# Shaping a nanobody against NUDT18

The surface this nanobody covers on zebrafish NUDT18, an 8-oxo-dGDP phosphatase, spans several strands, two helical stretches and their adjoining loops, mixing hydrophobic and charged side chains. All structures and outcomes here are predictions, and none has been checked by experiment.

Target sequence: MDSQSSILEENLEKILRGEGLEFDSVAEQVDPVTLRKNVCYIVGAVIFNSKEEVLMVQEAKRECYGRWYLPAGRMEECESILEALQREVREEAGIDCQPITLLLVQEQGPRWVRFIFLAEETGGSLKTTAEADDESLQAHWWDRKSPLPLRAHDILSLIDAGLKYRRNPWFPVTQPVDFPCHVVCQRLFLTFISSRADADDRLWLLMSNNNTSHHPRLPIVVSFRTYISKAVSKLIEDCMPSSYISVHIRGILGVQHNGRIPGKTDGICFNTLVLLENTEEGAEIGSPPSLETDCYRWQEVTNQGLKAKIIERIKDGSVLPFQSL

Starting nanobody: QVQLQESGGGLVQAGGSLRLSCTTSGFTFSYYAFSWFRQAPGEEREFVGAISGSGGYTDYADSVKGRFTISRDNAKNTFYLQMNSLKTEDTAVYYCAKDIFGYSFGLTDSYFDYWGQGTQVTVSS

A model of the two together, with the target as the first chain:
Amino acid sequence: MDSQSSILEENLEKILRGEGLEFDSVAEQVDPVTLRKNVCYIVGAVIFNSKEEVLMVQEAKRECYGRWYLPAGRMEECESILEALQREVREEAGIDCQPITLLLVQEQGPRWVRFIFLAEETGGSLKTTAEADDESLQAHWWDRKSPLPLRAHDILSLIDAGLKYRRNPWFPVTQPVDFPCHVVCQRLFLTFISSRADADDRLWLLMSNNNTSHHPRLPIVVSFRTYISKAVSKLIEDCMPSSYISVHIRGILGVQHNGRIPGKTDGICFNTLVLLENTEEGAEIGSPPSLETDCYRWQEVTNQGLKAKIIERIKDGSVLPFQSL
Amino acid sequence: QVQLQESGGGLVQAGGSLRLSCTTSGFTFSYYAFSWFRQAPGEEREFVGAISGSGGYTDYADSVKGRFTISRDNAKNTFYLQMNSLKTEDTAVYYCAKDIFGYSFGLTDSYFDYWGQGTQVTVSS
Repeated sequence: MDSQSSILEENLEKILRGEGLEFDSVAEQVDPVTLRKNVCYIVGAVIFNSKEEVLMVQEAKRECYGRWYLPAGRMEECESILEALQREVREEAGIDCQPITLLLVQEQGPRWVRFIFLAEETGGSLKTTAEADDESLQAHWWDRKSPLPLRAHDILSLIDAGLKYRRNPWFPVTQPVDFPCHVVCQRLFLTFISSRADADDRLWLLMSNNNTSHHPRLPIVVSFRTYISKAVSKLIEDCMPSSYISVHIRGILGVQHNGRIPGKTDGICFNTLVLLENTEEGAEIGSPPSLETDCYRWQEVTNQGLKAKIIERIKDGSVLPFQSL
Repeated sequence: QVQLQESGGGLVQAGGSLRLSCTTSGFTFSYYAFSWFRQAPGEEREFVGAISGSGGYTDYADSVKGRFTISRDNAKNTFYLQMNSLKTEDTAVYYCAKDIFGYSFGLTDSYFDYWGQGTQVTVSS
């Protein structure tokens, strides 16, 4: 095992911990995305007080005037996802907050992404009707039981996700990390597990054969006109077209974004956990699917500590879910 | 073919007990979390509880906490719902569901890729 394998193992540990890696290059003909021109990012917050009441804002917009919703809004140029969250909560509710974790990533086509956070109040004071403006009319703590005219009922499941996290936190927490990215893409932590009755599981990762950094790297797929799952399925169809496999995107291990240079760093990289299953009944389980390209290879994870962490993450670890609307 | 099959439903008197089973096939059982849901007539489907792949983590709806217990037997590819101290409001069709994301916290149908057909539980007074 040389120094390149040791670097790979360190990078895999960083991804499992929710840390970022330097963004790898993608094909040069893929144009950068630009916030508010061809992508729209939304942040939303679930915040509870000590009575488990949830922070709500009363909408000022004509279409939903007087209706209630979570603090939420569009990201602006040159801000990070966390800065956008803190700004929106302050503007709409008067509350300062500290993000705890992402609860959910939602997507509607490849150009609309919403980040839902659990956060905690750290200061400020509730916006009153005397402070009403174009952002919101006021803010209140809602007991989740009293009648309240909601703008939309989609937030009820988001509030429940926040409550579930508080009862059963996962670790590591999932927060966006400060790394620039020019496209919306996924770095794939793509696994195949070979199970035998009387032996330890064997674990394989799909690795890129691109040797630009002198060590193995995880594959990157660009999320073009499709949802997260379809971009992954395209890679599988291209490199494993004859295999009896099903693709299970288990969730998001991490989110990388910077946003500092409009039109150049407005992209997002999702570090995505993927599990392949053999779908043919009675099939041999000993080896990963054959690859019909030399762009990728299977790398067995022989480090027992790392293998155990990955398998435990698949069996019992929570990963950030995503929802395609 | 991925399949989930509930069994063990039936009629029981209030205060009684019942154990539901969900037998699975077509995937590696131990890699996935599972949930129980229920649906009473005229109502929306409701989360009952969930169990992680190894069984080390469980969660329950407030309405059943302390009365219901989820467990799993990875050797039999089966997970269970033990229902004790049953109430008439527990009357519903009970469904088992395979979690896409491990230990789901969103509680919506879109977090589950496969569902059983359902089994009726009726609690009489």

Residues are numbered sequentially along each chain, not by an antibody scheme. Every substitution is made in the binder, and each trial is compared with the current lead, initially the starting nanobody.

## CDR1 and CDR3 at the target's strands

Problem: What happens with Y32N and G102E? Binder Y32 lies against target H248 and R250 and hydrogen-bonds to H248 and E277, while binder G102 only grazes R250.

Solution: The design ranks far worse and is dropped. No reliable pose emerges, so its contacts are unknown. Losing the aromatic ring or crowding the glycine site could each be responsible.

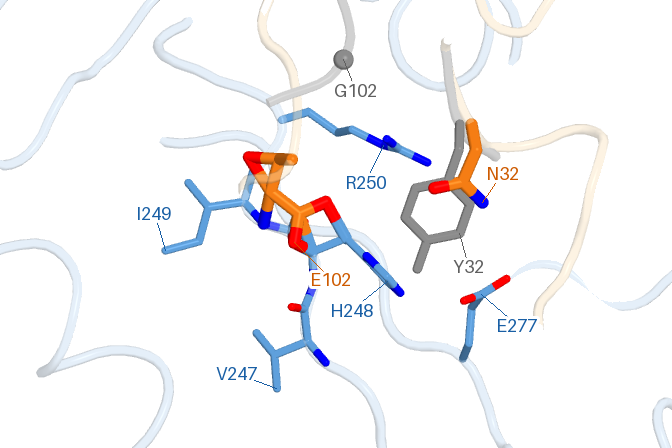
Y32N and G102E near target H248, R250 and E277, with the old binder overlaid on the new pose (old side chains gray, new orange, target blue). In every panel, a dashed line is a polar contact in that particular model; the text follows the consensus of the predictions, so the two can differ.

## CDR3 and the target's loops

Problem: How do F105Y and S110A fare? Binder F105 rests against target K164, and binder S110 hydrogen-bonds to target Q323.

Solution: They rank about the same, and the current lead stays. Y105 touches target K164 and N168 and adds a backbone hydrogen bond to K164. A110 loses the Q323 bond, which may be dispensable or offset by those gains.

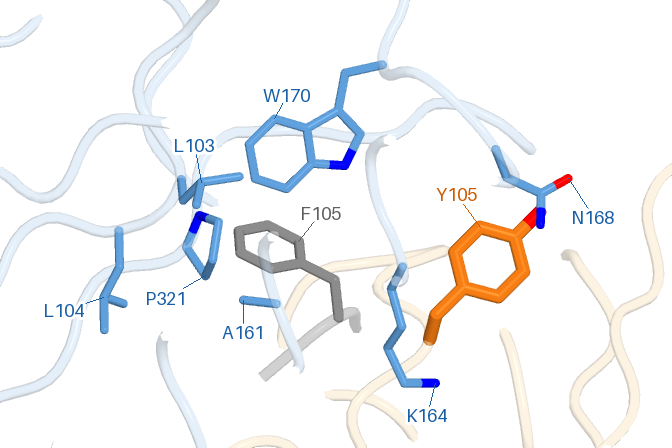
F105Y among target K164, N168 and W170.

Problem: What if F105Y comes with Y103F? Binder Y103 hydrogen-bonds to target N168, while F105 leans on target K164.

Solution: This pair ranks slightly better and becomes the current lead. F103 makes a backbone hydrogen bond to target S318, and Y105 makes one to K164 while meeting target W170. The loop may sit a little more snugly.

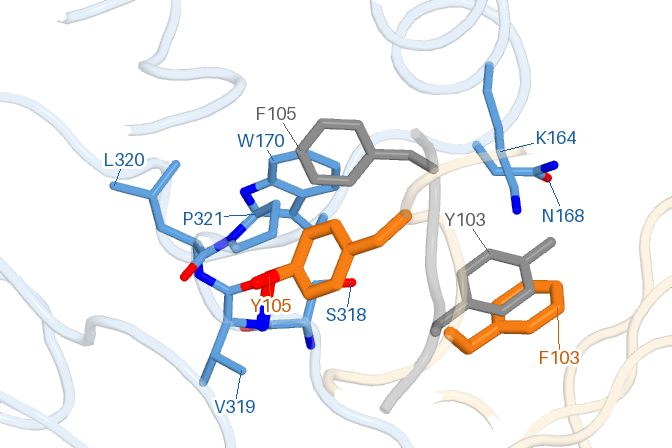
Y103F and F105Y beside target K164, W170 and S318.

Problem: What comes of F103Y with Y111F? Binder F103 has its backbone bond to target S318, and binder Y111 covers target P321.

Solution: The ranking hardly moves, so neither is kept. Y103 lies against target W170 and forms a backbone bond to it, while F111 contacts target L104 and P321. The ring at 111 seems to matter more than its hydroxyl.

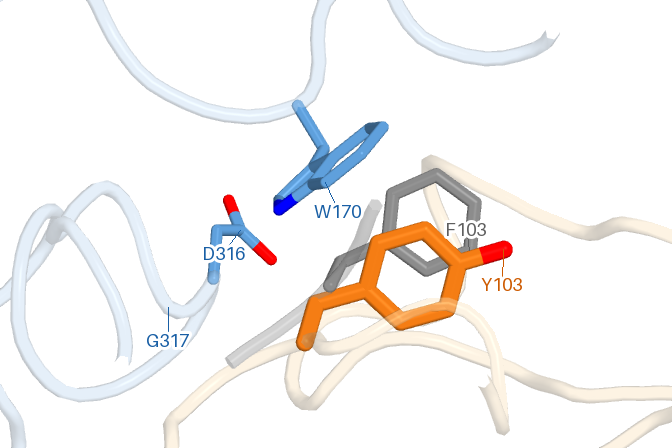
F103Y near target W170, D316 and G317.

Problem: What does Y105F do alone? Binder Y105 contacts target W170 and has a backbone bond to K164.

Solution: The two designs are about level by the score, and Y105 stays. F105 touches target N168 and W170, suggesting that either ring suits this spot.

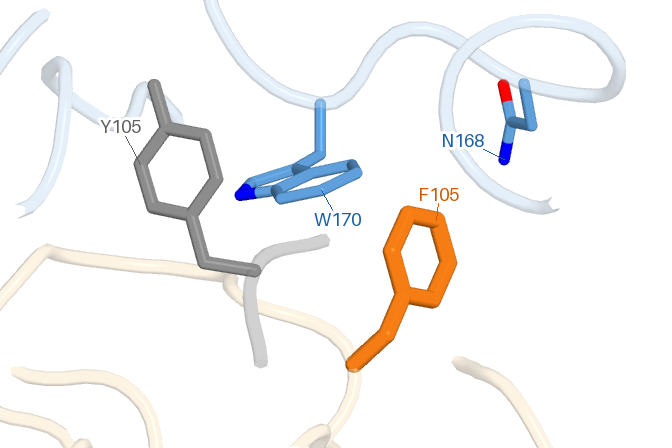
Y105F beside target N168 and W170, with the old binder overlaid on the new pose.

Problem: How does F103Y fare with D109P? Binder F103 bonds through its backbone to target S318, whereas binder D109 has no lasting target contact.

Solution: Far inferior by the score, this design is discarded. Y103 rests on target G317 and S318, and binder Y111 leaves target P321. Since Y103 is tolerated in other trials, proline is the likelier cause, perhaps because its restricted backbone distorts CDR3.

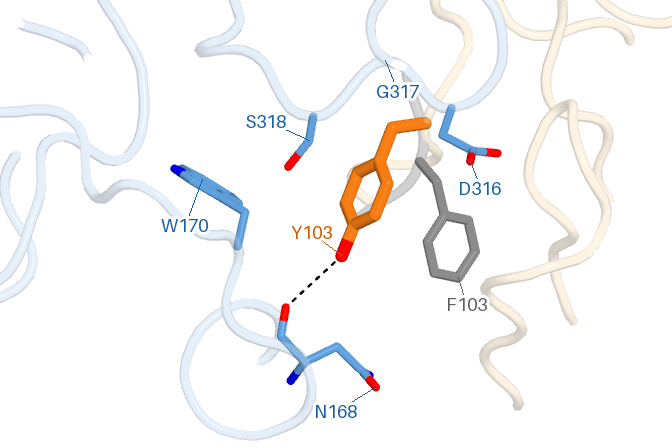
F103Y near target G317 and S318.

Problem: What follows from Y57R with F103Y? Binder Y57, in CDR2, lies against target D316, and F103 has its S318 backbone bond.

Solution: The result ranks about level, leaving the current lead in place. R57 hydrogen-bonds to the backbone of target P169, and Y103 keeps the S318 bond. Binder D62 gains a salt bridge to target R167 while binder G53 loses a bond to D316, so gains and losses may cancel.

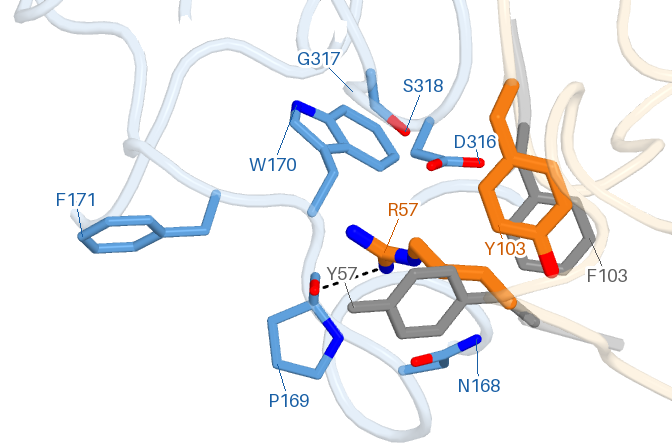
Y57R and F103Y near target P169, D316 and S318.

Problem: What about D99E with F103Y? Binder D99 makes no consistent target contact, and F103 again starts bonded to target S318.

Solution: Little changes by the score, and neither is adopted. E99 also finds no steady partner, while Y103 touches target N168. The longer acid probably has little to offer here.

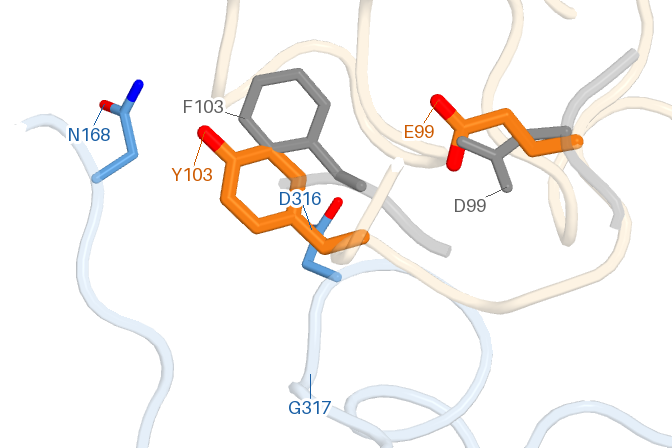
D99E and F103Y with target N168, D316 and G317.

## CDR3 around target P321

Problem: What is the effect of F101Y? Binder F101 sits against target P321 and F322.

Solution: The variant ranks better and takes over as the current lead. Y101 keeps the P321 contact and forms backbone hydrogen bonds with target S318 and V319, while binder G106 gains one to target K164. This lone substitution earns the credit, plausibly because tyrosine seats the loop better at a partly polar site.

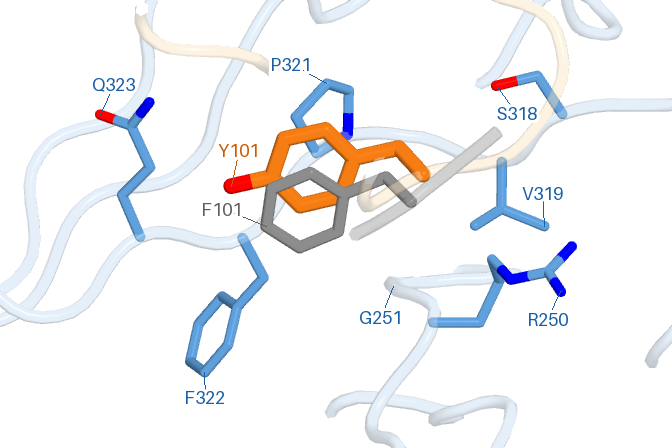
F101Y among target S318, V319, P321 and F322.

Problem: How do G56R, K98R and Y101W fare together? Binder G56 has no steady contact, binder K98 brushes target H248, and Y101 engages target S318, V319 and P321.

Solution: They rank worse and are set aside. R56 forms salt bridges with target E312 and D316, and R98 with target E277. W101 touches P321 and F322 but trades its earlier bonds for one to the backbone of target I249. The pose shifts, and binder T28 loses its bonds to E277. That displacement may outweigh the salt bridges, though no single substitution can be blamed.

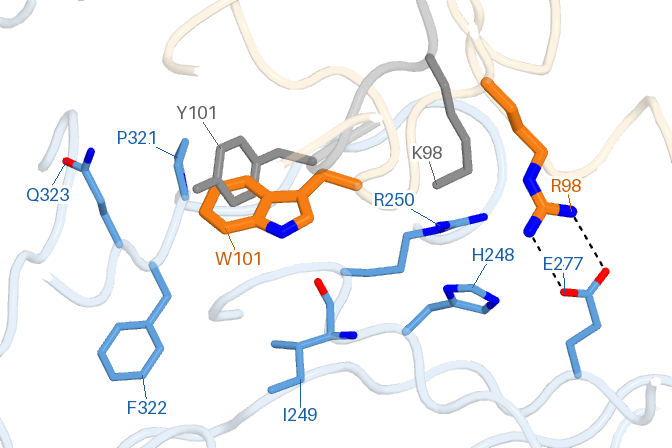
K98R and Y101W near target I249, E277 and P321.

## CDR2 near target D316 and N168

Problem: What do G56R and D59Y bring? Neither binder G56 nor D59 touches the target steadily in the current lead.

Solution: The pair is superior by the score and is carried forward. R56 forms a salt bridge with target D316, and Y59 just brushes target N168. A positive charge plausibly suits this acidic patch, but the trial cannot separate the two effects.

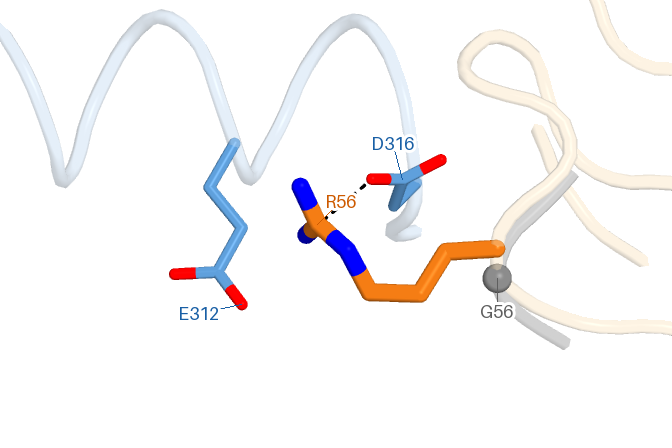
G56R beside target E312 and D316.

Problem: What does Y59D do on its own? Binder Y59 makes only glancing contact with target N168.

Solution: It ranks worse, so Y59 stays. D59 has no steady partner. Among several contacts gained and lost elsewhere, binder Y101 and G106 lose their backbone bonds to target S318 and K164. Tyrosine therefore contributes, perhaps indirectly, as its own slight contact does not explain the result.

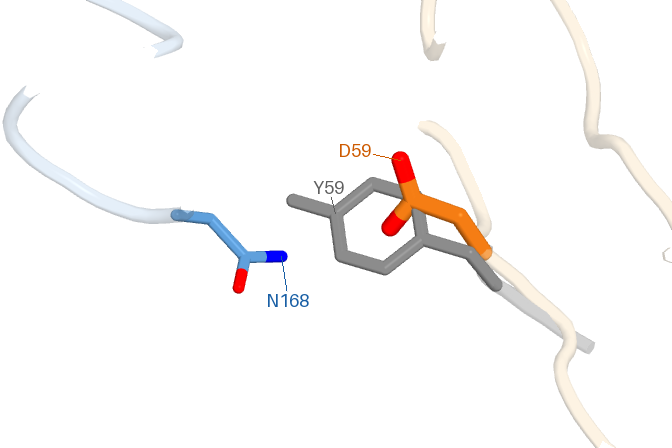
Y59D near target N168.

Problem: What results from R56G, Y59D and F103Y? Binder R56 pairs with target D316, Y59 grazes N168, and F103 now shares a main-chain hydrogen bond with target G317.

Solution: The combination is inferior by the score and is not kept. G56 scarcely reaches D316, D59 lacks a steady contact, and Y103 retains the G317 bond. Losing the salt bridge may hurt, but Y59D alone could account for the decline.

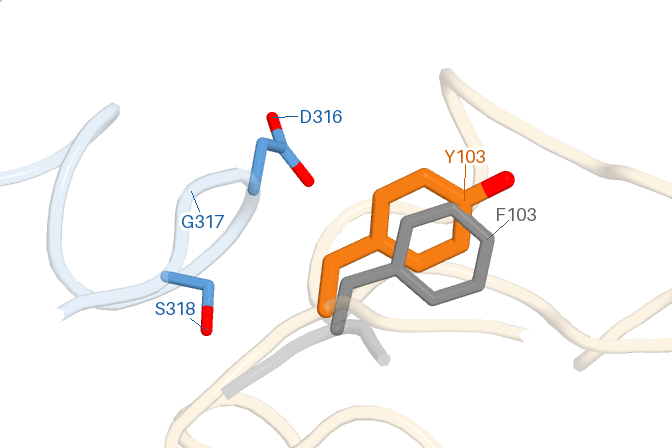
F103Y beside target D316, G317 and S318.

## The CDRs along target K315 to F322

Problem: How do A33S, Y57R and Y101W fare? Binder A33 has no stable contact, Y57 rests on target D316, and Y101 touches target P321 and bonds to S318 and V319.

Solution: The design ranks worse, and the current lead holds. S33 grazes target K315, and R57 lies along D316 and bonds to its backbone. W101 spreads over target R250, G251, P321 and F322, keeping the V319 bond but losing that to S318. The larger ring may disturb the loop, though its effect is not isolated.

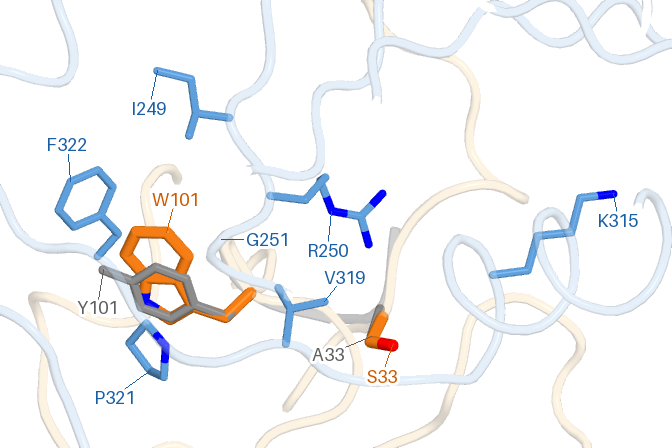
A33S and Y101W with target R250, K315, V319 and P321.

Problem: What do Y57R and Y101W do without A33S? Binder Y57 again starts against target D316, and Y101 at S318, V319 and P321.

Solution: This version ranks far worse and is rejected. R57 touches target W170 and bonds to S318 and the D316 backbone. W101 loses both backbone bonds, and binder Y32 and S52 lose hydrogen bonds to target E277 and D316. Since R57 is tolerated in an earlier trial, tryptophan is the stronger suspect. A33S appears to soften the loss, although its faint contact does not explain how.

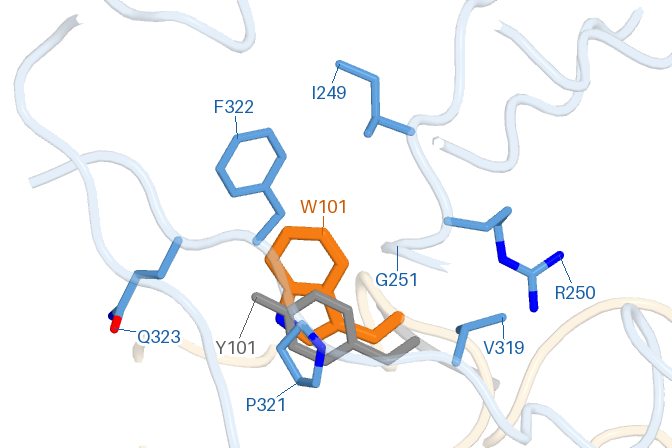
Y101W among target R250, G251, P321 and F322.

## The whole interface

The best design carries G56R, D59Y, F101Y, Y103F and F105Y. It ranks far better than the start, and its interface is confidently predicted.

Final nanobody: QVQLQESGGGLVQAGGSLRLSCTTSGFTFSYYAFSWFRQAPGEEREFVGAISGSGRYTYYADSVKGRFTISRDNAKNTFYLQMNSLKTEDTAVYYCAKDIYGFSYGLTDSYFDYWGQGTQVTVSS

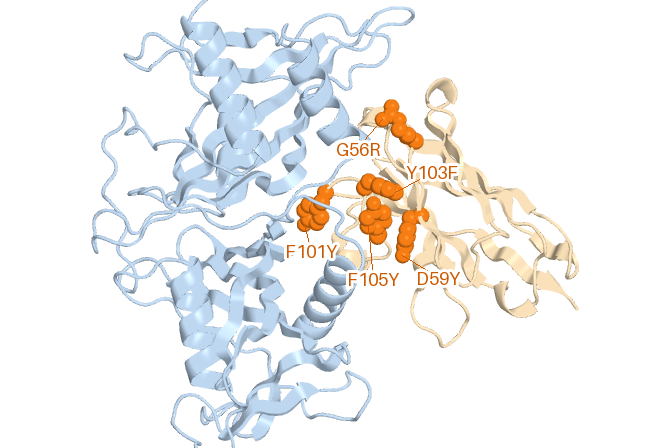
The final complex, with the target pale blue, the binder pale orange and the substituted side chains as orange spheres.

The predictions favor a binder that uses all three CDRs. In CDR1, aromatic Y31 covers target I193, I314 and K315, while Y32 lies on target H248 and L275 and joins binder T28 in bonding to E277. In CDR2, small polar S52 and S54, aromatic Y57 and positive R56 surround target D316, although the separate value of R56 is untested. Tyrosine is preferred to aspartate at binder position 59.

In CDR3, the predictions favor tyrosine at 101, against target P321 and with backbone bonds to S318 and V319. Phenylalanine and tyrosine both seem acceptable at binder positions 103, 105 and 111. The choices to avoid, each seen only in combination, are tryptophan at 101, proline at 109, and Y32N with G102E.